**Design review: an antibody Fv against a fish CARD domain-containing protein**

Target, the CARD domain-containing protein from Percomorphaceae (possibly one domain of it): MSRLLTVRSQFIERVSEPVLNKLLDKLLQQRVINDQEMESVRSQQSRADKARDVMDTVRRKGREARLLLIAALCEEDRCLSTELNLNEDRLGKSL

Starting Fv, with VH and VL each numbered sequentially: VH: EVQLVESGGGLVQPGGSLRLSCAASGFDIDDYYMHWVRQAPGKGLEWVAYINPDFGDIYYADSVKGRFTISADTSKNTAYLQMNSLRAEDTAVYYCAREQTLDIDPVIAYWGQGTLVTVSS VL: DIQMTQSPSSLSASVGDRVTITCRASQSIGSYLAWYQQKPGKAPKLLIYSSTKLQSGVPSRFSGSRSGTDFTLTISSLQPEDFATYYCQQTLFSPHTFGQGTKVEIK

Modelled complex:
Amino acid sequence: MSRLLTVRSQFIERVSEPVLNKLLDKLLQQRVINDQEMESVRSQQSRADKARDVMDTVRRKGREARLLLIAALCEEDRCLSTELNLNEDRLGKSL
Amino acid sequence: EVQLVESGGGLVQPGGSLRLSCAASGFDIDDYYMHWVRQAPGKGLEWVAYINPDFGDIYYADSVKGRFTISADTSKNTAYLQMNSLRAEDTAVYYCAREQTLDIDPVIAYWGQGTLVTVSS
Amino acid sequence: DIQMTQSPSSLSASVGDRVTITCRASQSIGSYLAWYQQKPGKAPKLLIYSSTKLQSGVPSRFSGSRSGTDFTLTISSLQPEDFATYYCQQTLFSPHTFGQGTKVEIK
Repeated sequence: MSRLLTVRSQFIERVSEPVLNKLLDKLLQQRVINDQEMESVRSQQSRADKARDVMDTVRRKGREARLLLIAALCEEDRCLSTELNLNEDRLGKSL
Repeated sequence: EVQLVESGGGLVQPGGSLRLSCAASGFDIDDYYMHWVRQAPGKGLEWVAYINPDFGDIYYADSVKGRFTISADTSKNTAYLQMNSLRAEDTAVYYCAREQTLDIDPVIAYWGQGTLVTVSS
Repeated sequence: DIQMTQSPSSLSASVGDRVTITCRASQSIGSYLAWYQQKPGKAPKLLIYSSTKLQSGVPSRFSGSRSGTDFTLTISSLQPEDFATYYCQQTLFSPHTFGQGTKVEIK
């Protein structure tokens, strides 16, 4: 099971709309999502539905997309990424 | 203890086929990306393919696409590389490898000992 | 495909020298770069992951740095066991491309 699928519920429940907007901007700039997918997410009525759409869109796009979402989340919400065990720094702290 | 043991290498004629096996222990292979990386004698490392058995995520280097097939048997905790239509340039030591973590950082941290494939008339 | 241009292709150094090896990615790969050491007849060994992070069990004389698409492996004081070939690998885009390698030899 992919790491993003493992944390899917918690991401949807806990990610804030301001962080989602920052994630979307990064994902568009990096060409992980296109303008149509951005519009689809923005048309969702609730924060949870937006989070769900982002997560499931990225998961369908393959490995590079998942890695770029993880990196963006680590950059934009260190607390959440740490709590979900997505933070590279924790994996490197075995000194 | 993570261990990877390759087998199945040997001498084969051009156009022939060979199947490499990678027996894994200390972890479940369906949790990780498994890789094949090869090294021709006296040359550098060349990435060949990966698989994540859980959702069937597979990718091949252009040099082997259409000739090699990566697979896994999770019940035997074993990854495979089926090599068909072999060419002289496929002569190399083939390493089985596992990533350090699932989906966070795709760095290879665990390597097998390698198995030699020689493609020669 | 991402090209990883590694330099130099070989170098000669003495025990105690500071050694610097460079990799350049043909496009942005973020911090998704690893460094490996390989001795003759052996499998590669991971040294640095995520461009700057030291793998467990690797001596602190090894360090990695990143500036944009330029990545550097540094050995602060070369030891006899460090004579080997070193490879970088980008790990973001498939295929996960290796650099050509840098052979570090005794001067």

Every statement about binding below comes from a computed interface score, and the structures are modelled too; nothing here was measured.

1. The first mutant carried VH D54Q, a substitution in CDR-H2. Its predicted binding was about level with that of the parent sequence, which was kept. In the parent, the D54 side chain hydrogen-bonded to the backbone of target M1, in a loop at the start of the chain. Q54 made only slight contact with M1, and VL F93 no longer packed against target E64. Since losing the M1 bond changed so little, that bond probably contributed little to the score.

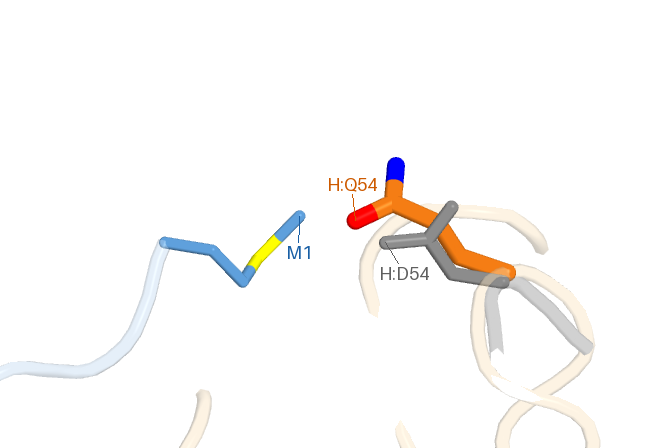
VH D54Q beside target M1, with the old side chain in gray, the new one in orange and the target in blue; the old binder is laid onto the new pose. The close-ups each come from a single predicted structure, whose polar contacts are dashed; the text follows the consensus of the predictions, so the two can differ.

2. VH P106D, in CDR-H3, gave a mutant far inferior to the parent sequence by the score, and it was dropped. P106 had packed against R63 and L67 on a target helix. The model did not place D106 with confidence, so its new contacts cannot be read. A likely reason for the drop is that a charged aspartate is a poor replacement for a nonpolar proline beside a leucine, even with an arginine close by.

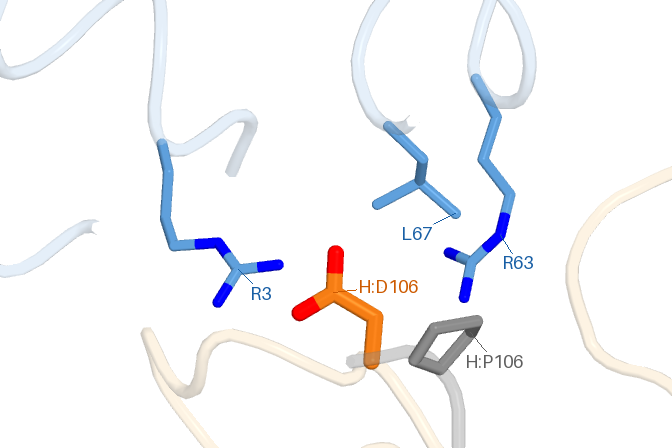
VH P106D with target residues R3, R63 and L67.

3. VH E99L + VL L92H changed both CDR-H3 and CDR-L3. Computed binding went down sharply, and the parent sequence stayed in place. E99 had formed a salt bridge with target R63, while VL L92 had packed on target L67 and L68. Neither new side chain was confidently placed. The pair removed a charge that suited an arginine and a nonpolar group that suited two leucines, which may explain the loss, but the two effects cannot be separated.

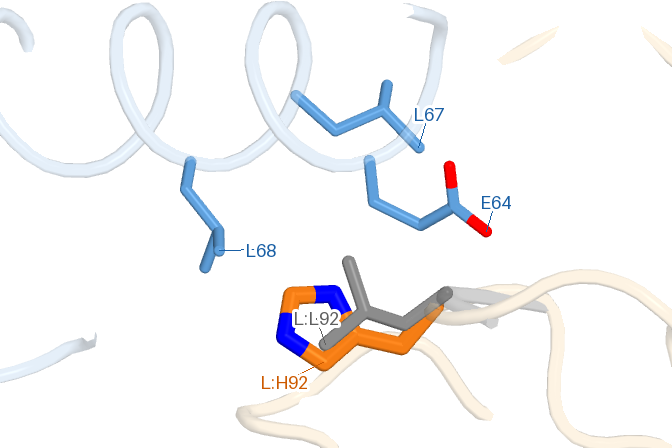
VL L92H with target residues E64, L67 and L68, the mutant laid onto the earlier pose.

4. With VH D54E, predicted binding was again about the same as for the parent sequence, which was retained. This substitution keeps the negative charge of D54 on a longer side chain. E54 held no steady contact with the target, so the bond to the M1 backbone was gone, and neighboring VH F55 stopped packing on target S2. The score barely registered either loss, which suggests that these contacts at the edge of CDR-H2 carried little weight.

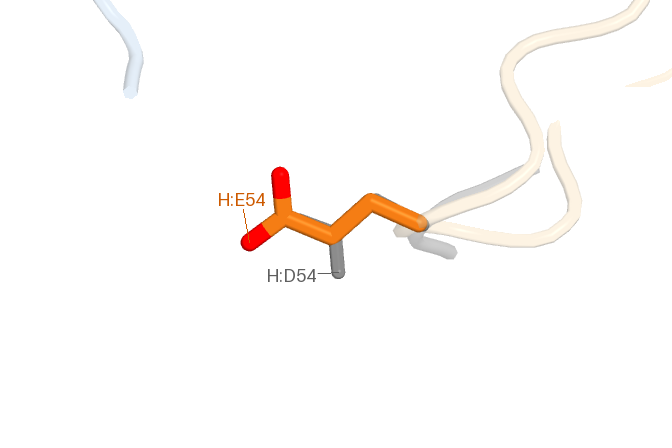
VH D54E, the old binder laid onto the new pose; no target residue is close enough to be drawn.

5. VH F55A + VL L54V paired a large cut in CDR-H2 with a small one in CDR-L2. By the score, this mutant and the parent sequence were nearly equal, and the parent was kept. F55 had packed on target S2 and R66; A55 reached nothing steadily, and the bond from VH D54 to the M1 backbone was lost as well. VL position 54 had no steady contact before or after. The contacts do not explain why so much lost packing cost so little, and the pairing leaves each share unknown.

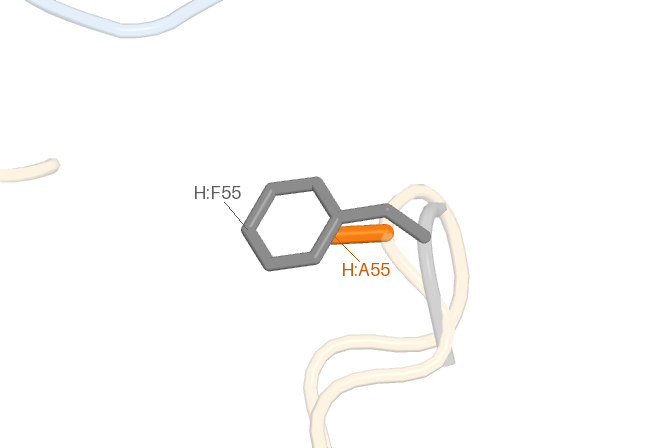
VH F55A, the old binder laid onto the new pose; no target residue is close enough to be drawn.

6. VL L92W, in CDR-L3, was inferior to the parent sequence by the score and was not carried forward. L92 had packed on target L67 and L68, two nonpolar helix residues. Tryptophan is nonpolar enough for such neighbors but much larger, and the model could not place it confidently. Size is therefore the likelier problem, though without a reliable pose this remains a guess.

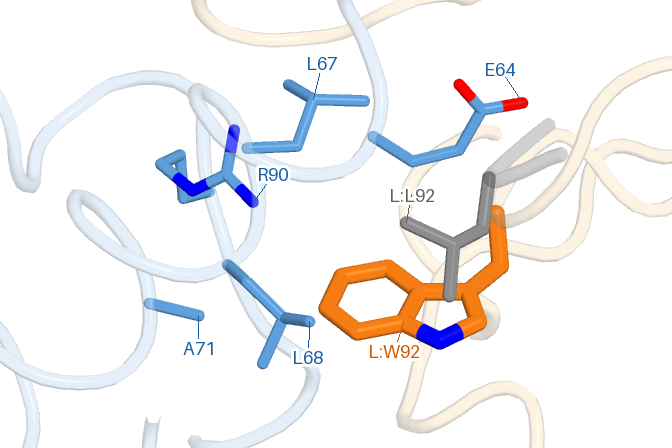
VL L92W with target residues E64, L67, L68, A71 and R90.

7. The next mutant combined VH D54G + VL S56E, and its computed binding stayed about where it was. The parent sequence was kept. G54 has no side chain to reach M1, so that hydrogen bond disappeared. In CDR-L2, S56 had made no steady contact, and E56 only grazed target R90. An acid near an arginine is a reasonable match in charge, but so slight a contact would not be expected to add much.

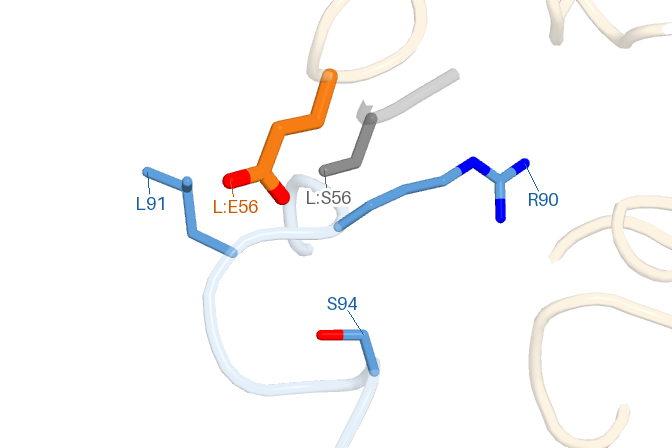
VL S56E with target residues R90, L91 and S94.

8. VH D57E, in CDR-H2, was superior to the parent sequence by the score and became the new parent. Both side chains formed a salt bridge with target R66, so the listed contacts do not show where the gain came from. The charge is the same and the side chain is longer, so the extra length may simply suit this arginine better.

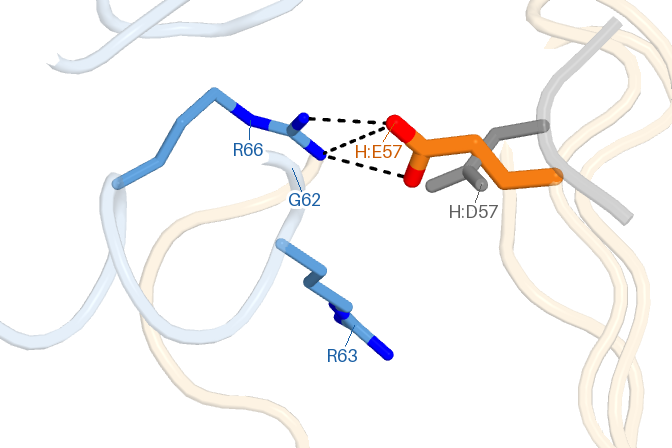
VH D57E with target residues G62, R63 and R66.

9. VH E57W replaced the newly adopted glutamate with a large aromatic residue. Predicted binding was far weaker, and the parent sequence with E57 stayed. The salt bridge to target R66 was lost, and W57 had no confident position. The nearby target surface is rich in arginine, so losing the negative charge is a plausible cause, perhaps made worse by the bulk of tryptophan.

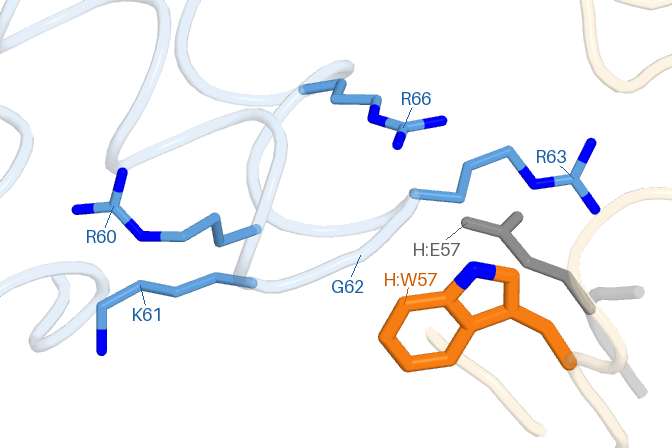
VH E57W with target residues R60, K61, G62, R63 and R66.

10. VH E57Q + VL L92F gave weaker predicted binding than the parent sequence, which was kept. Q57 still hydrogen-bonded to target R66 but, being neutral, could not form the salt bridge. F92 packed on target L67 and L68, as leucine had, and also on E64. The whole pose shifted: VH F55 moved its packing from M1 to R66, VH T101 left L91, and VH D103 lost its salt bridge with R63 while gaining packing on R3. Fewer charge pairs with the arginines may account for the drop, but the pair does not show which substitution was responsible.

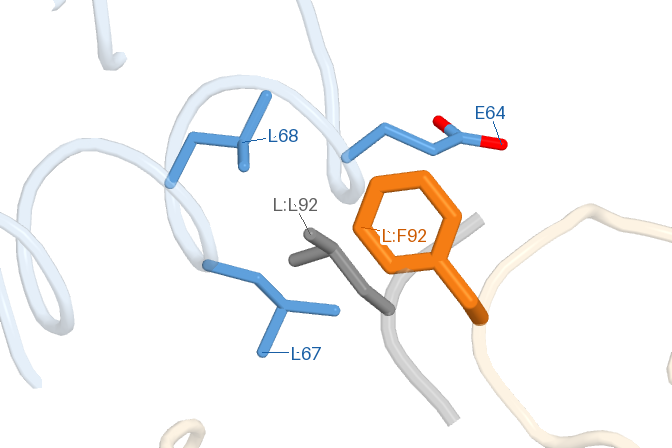
VL L92F with target residues E64, L67 and L68.

11. VH T101V + VL Y32M was inferior by the score, and the parent sequence was unchanged. In CDR-H3, T101 had packed on target L91; V101 only grazed R3, G92, K93 and S94. In CDR-L1, the Y32 side chain had hydrogen-bonded to the backbone of L67 and packed on L67 and A71, whereas M32 packed on L67 alone. VH D103 also lost its salt bridge with R63 and its packing on S2. Methionine cannot replace tyrosine's hydroxyl group, which may be part of the cost, though the two substitutions were not tested apart.

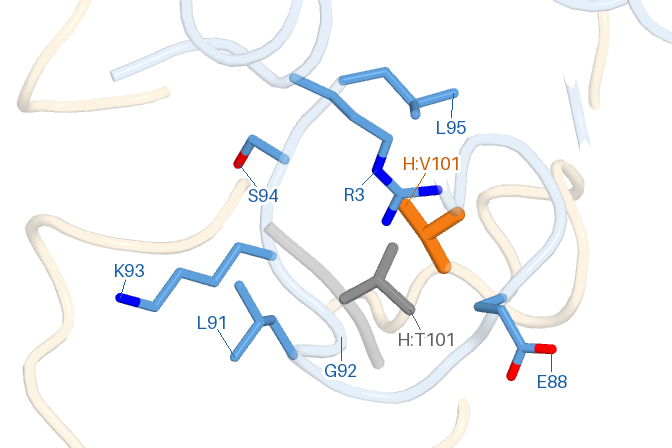
VH T101V with target residues R3, E88, L91, G92, K93, S94 and L95.

12. VH D105I, in CDR-H3, raised computed binding by a large margin and became the new parent sequence. D105 had no steady target contact, whereas I105 packed on E88 and D89, two acids in a target loop. Around it, VH T101 exchanged its packing on L91 for a hydrogen bond to D89, and VH D31 packed on G92 and bonded to the K93 backbone. VH D103 lost its packing on S2 and its salt bridge with R63. Taking a negative charge away from an acidic loop is a likely reason for the gain.

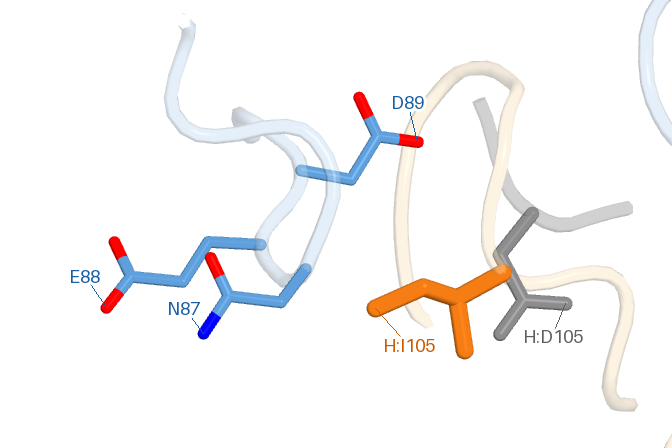
VH D105I with target residues N87, E88 and D89.

13. VH I104F + VL G30Y left predicted binding about the same, so the parent sequence was kept. I104 had packed on target R3, I70, L86 and D89, with a hydrogen bond from its backbone to D89; F104 packed only on R3 and L86. In CDR-L1, G30 had touched nothing steadily, while Y30 packed on L68, A71 and E75. Elsewhere, VH F55 gained packing on R66 and VH D103 on S2, while VH D31 lost G92 and the VH L102 backbone lost its bond to D89. The tyrosine's new contacts may have offset losses in CDR-H3, but the pair cannot confirm it.

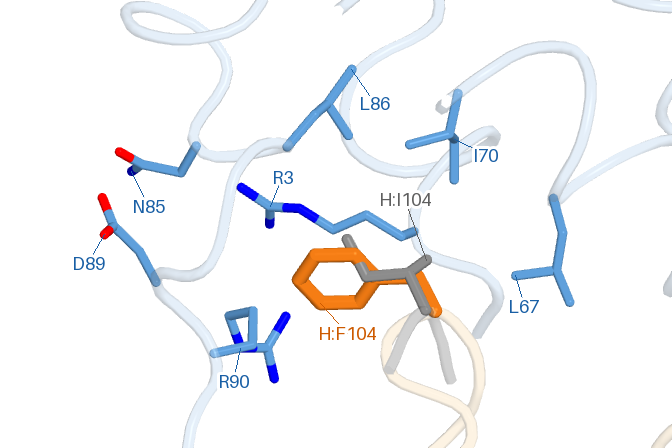
VH I104F with target residues R3, L67, I70, N85, L86, D89 and R90.

14. VH I104F + VL T91V was far inferior to the parent sequence by the score and was discarded. F104 again kept only its packing on R3 and L86. At VL position 91, in CDR-L3, both threonine and valine merely grazed target L67. The pose shifted, and the side chains of VH D31 and Y32 lost their hydrogen bonds to the backbones of K93 and G92. Phenylalanine may be too bulky for the space isoleucine filled, but trial 13 carried the same substitution without a net loss, so the outcome depended on its partner as well.

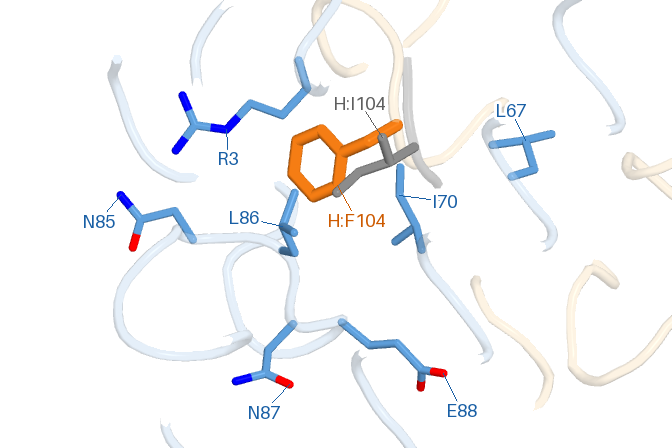
VH I104F with target residues R3, L67, I70, N85, L86, N87 and E88.

15. VL G30Y + VL S94N gave stronger predicted binding, and both substitutions entered the new parent sequence. Y30 packed on target L68, A71 and E75, where glycine had offered no side chain. In CDR-L3, the backbone of residue 94 kept its hydrogen bond to target E64, and N94 added one from its side chain. The VH D31 bond to the K93 backbone was lost. Added aromatic surface and an added polar contact both fit the gain, but their shares are unknown.

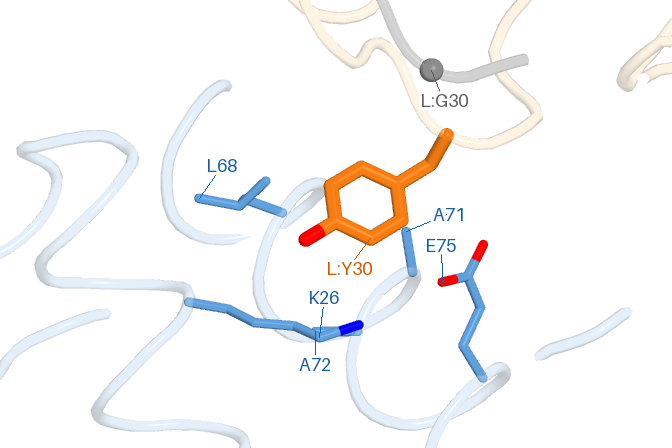
VL G30Y with target residues K26, L68, A71, A72 and E75.

16. VL S28H + VL Y30W, both in CDR-L1, scored about level with the parent sequence, which was kept. H28 only grazed target Q30 and E75, much as S28 had grazed Q30. W30 kept the packing on L68, A71 and E75, added Q30, and gained a hydrogen bond to E75. These extra contacts brought no predicted benefit, perhaps because tyrosine already supplied the aromatic surface needed there.

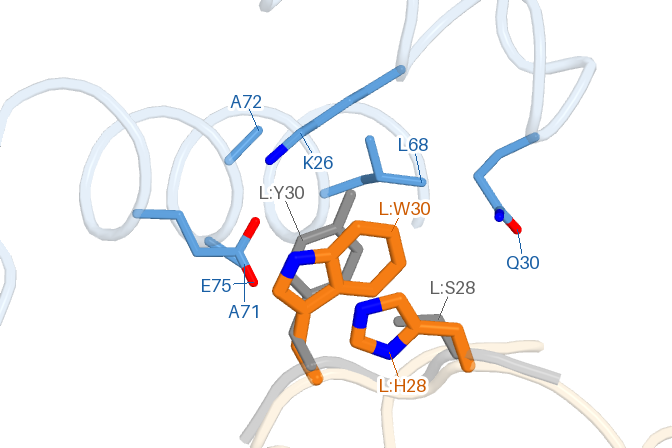
VL S28H + Y30W with target residues K26, Q30, L68, A71, A72 and E75.

17. VH Y33D + VL Y30L lowered computed binding severely, and the parent sequence stood. In CDR-H1, Y33 had packed on target R63 and hydrogen-bonded to R66; D33 formed a salt bridge with R63 instead. L30 only grazed L68 and A71. The pose shifted: VH Y50 now packed on R63 and VH D103 bonded to N85, while VH F55 lost M1, VH T101 lost D89, and VH D103 lost the R3 backbone. The new salt bridge evidently did not make up for two lost aromatic side chains and the contacts that went with them, though neither substitution was isolated.

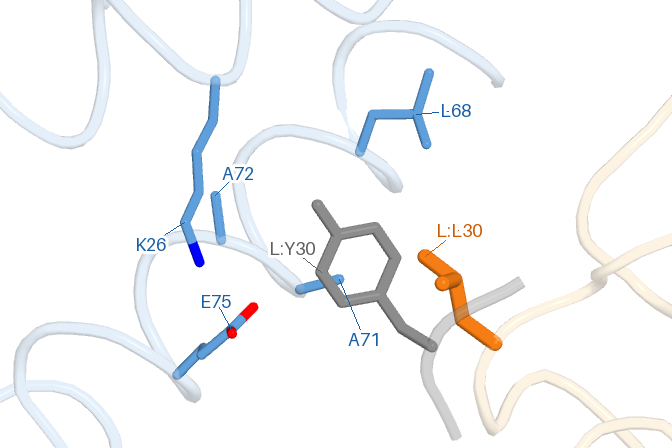
VL Y30L with target residues K26, L68, A71, A72 and E75.

The best design overall was the parent sequence left standing after trial 17, with VH D57E + D105I and VL G30Y + S94N. Its predicted binding was far stronger than that of the starting Fv.

Final Fv: VH: EVQLVESGGGLVQPGGSLRLSCAASGFDIDDYYMHWVRQAPGKGLEWVAYINPDFGEIYYADSVKGRFTISADTSKNTAYLQMNSLRAEDTAVYYCAREQTLDIIPVIAYWGQGTLVTVSS VL: DIQMTQSPSSLSASVGDRVTITCRASQSIYSYLAWYQQKPGKAPKLLIYSSTKLQSGVPSRFSGSRSGTDFTLTISSLQPEDFATYYCQQTLFNPHTFGQGTKVEIK

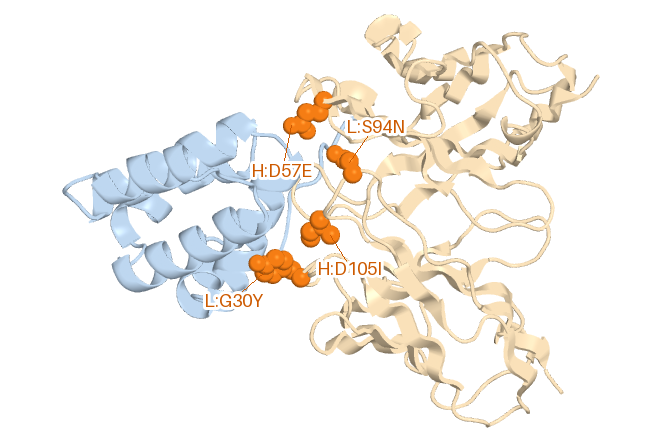
The whole final complex, with the target in pale blue, the binder in pale orange and the side chains that differ from the start as orange spheres.

What the predictions favor is a binder that matches three kinds of surface. Target R63 and R66 call for acids: VH E57 pairs with R66, where glutamate outscored aspartate and tryptophan did badly, while VH E99 pairs with R63 and VH D103 with R66. Neutral replacements at VH 57 and 99 also scored worse in pairs, which is weaker evidence. VH Y33 adds an aromatic contact to the same arginines.

The helix surface around L67, L68 and A71 favors nonpolar and aromatic groups. VH P106 should not become aspartate, and VL L92 is best left as leucine, since tryptophan scored worse alone, as did phenylalanine and histidine in pairs. VL Y32 looks worth keeping. At VL 30 an aromatic side chain seems to suit, with tryptophan no better than tyrosine, and VL N94 may help through E64.

The loop holding E88 and D89 favors a nonpolar residue at VH 105 and is a poor place for another acid. VH I104 is the safer choice beside it, although phenylalanine's effect varied with its partner. VH 54 tolerated every change tried, and VH 55 tolerated alanine in a pair, so neither looks like a main source of predicted affinity.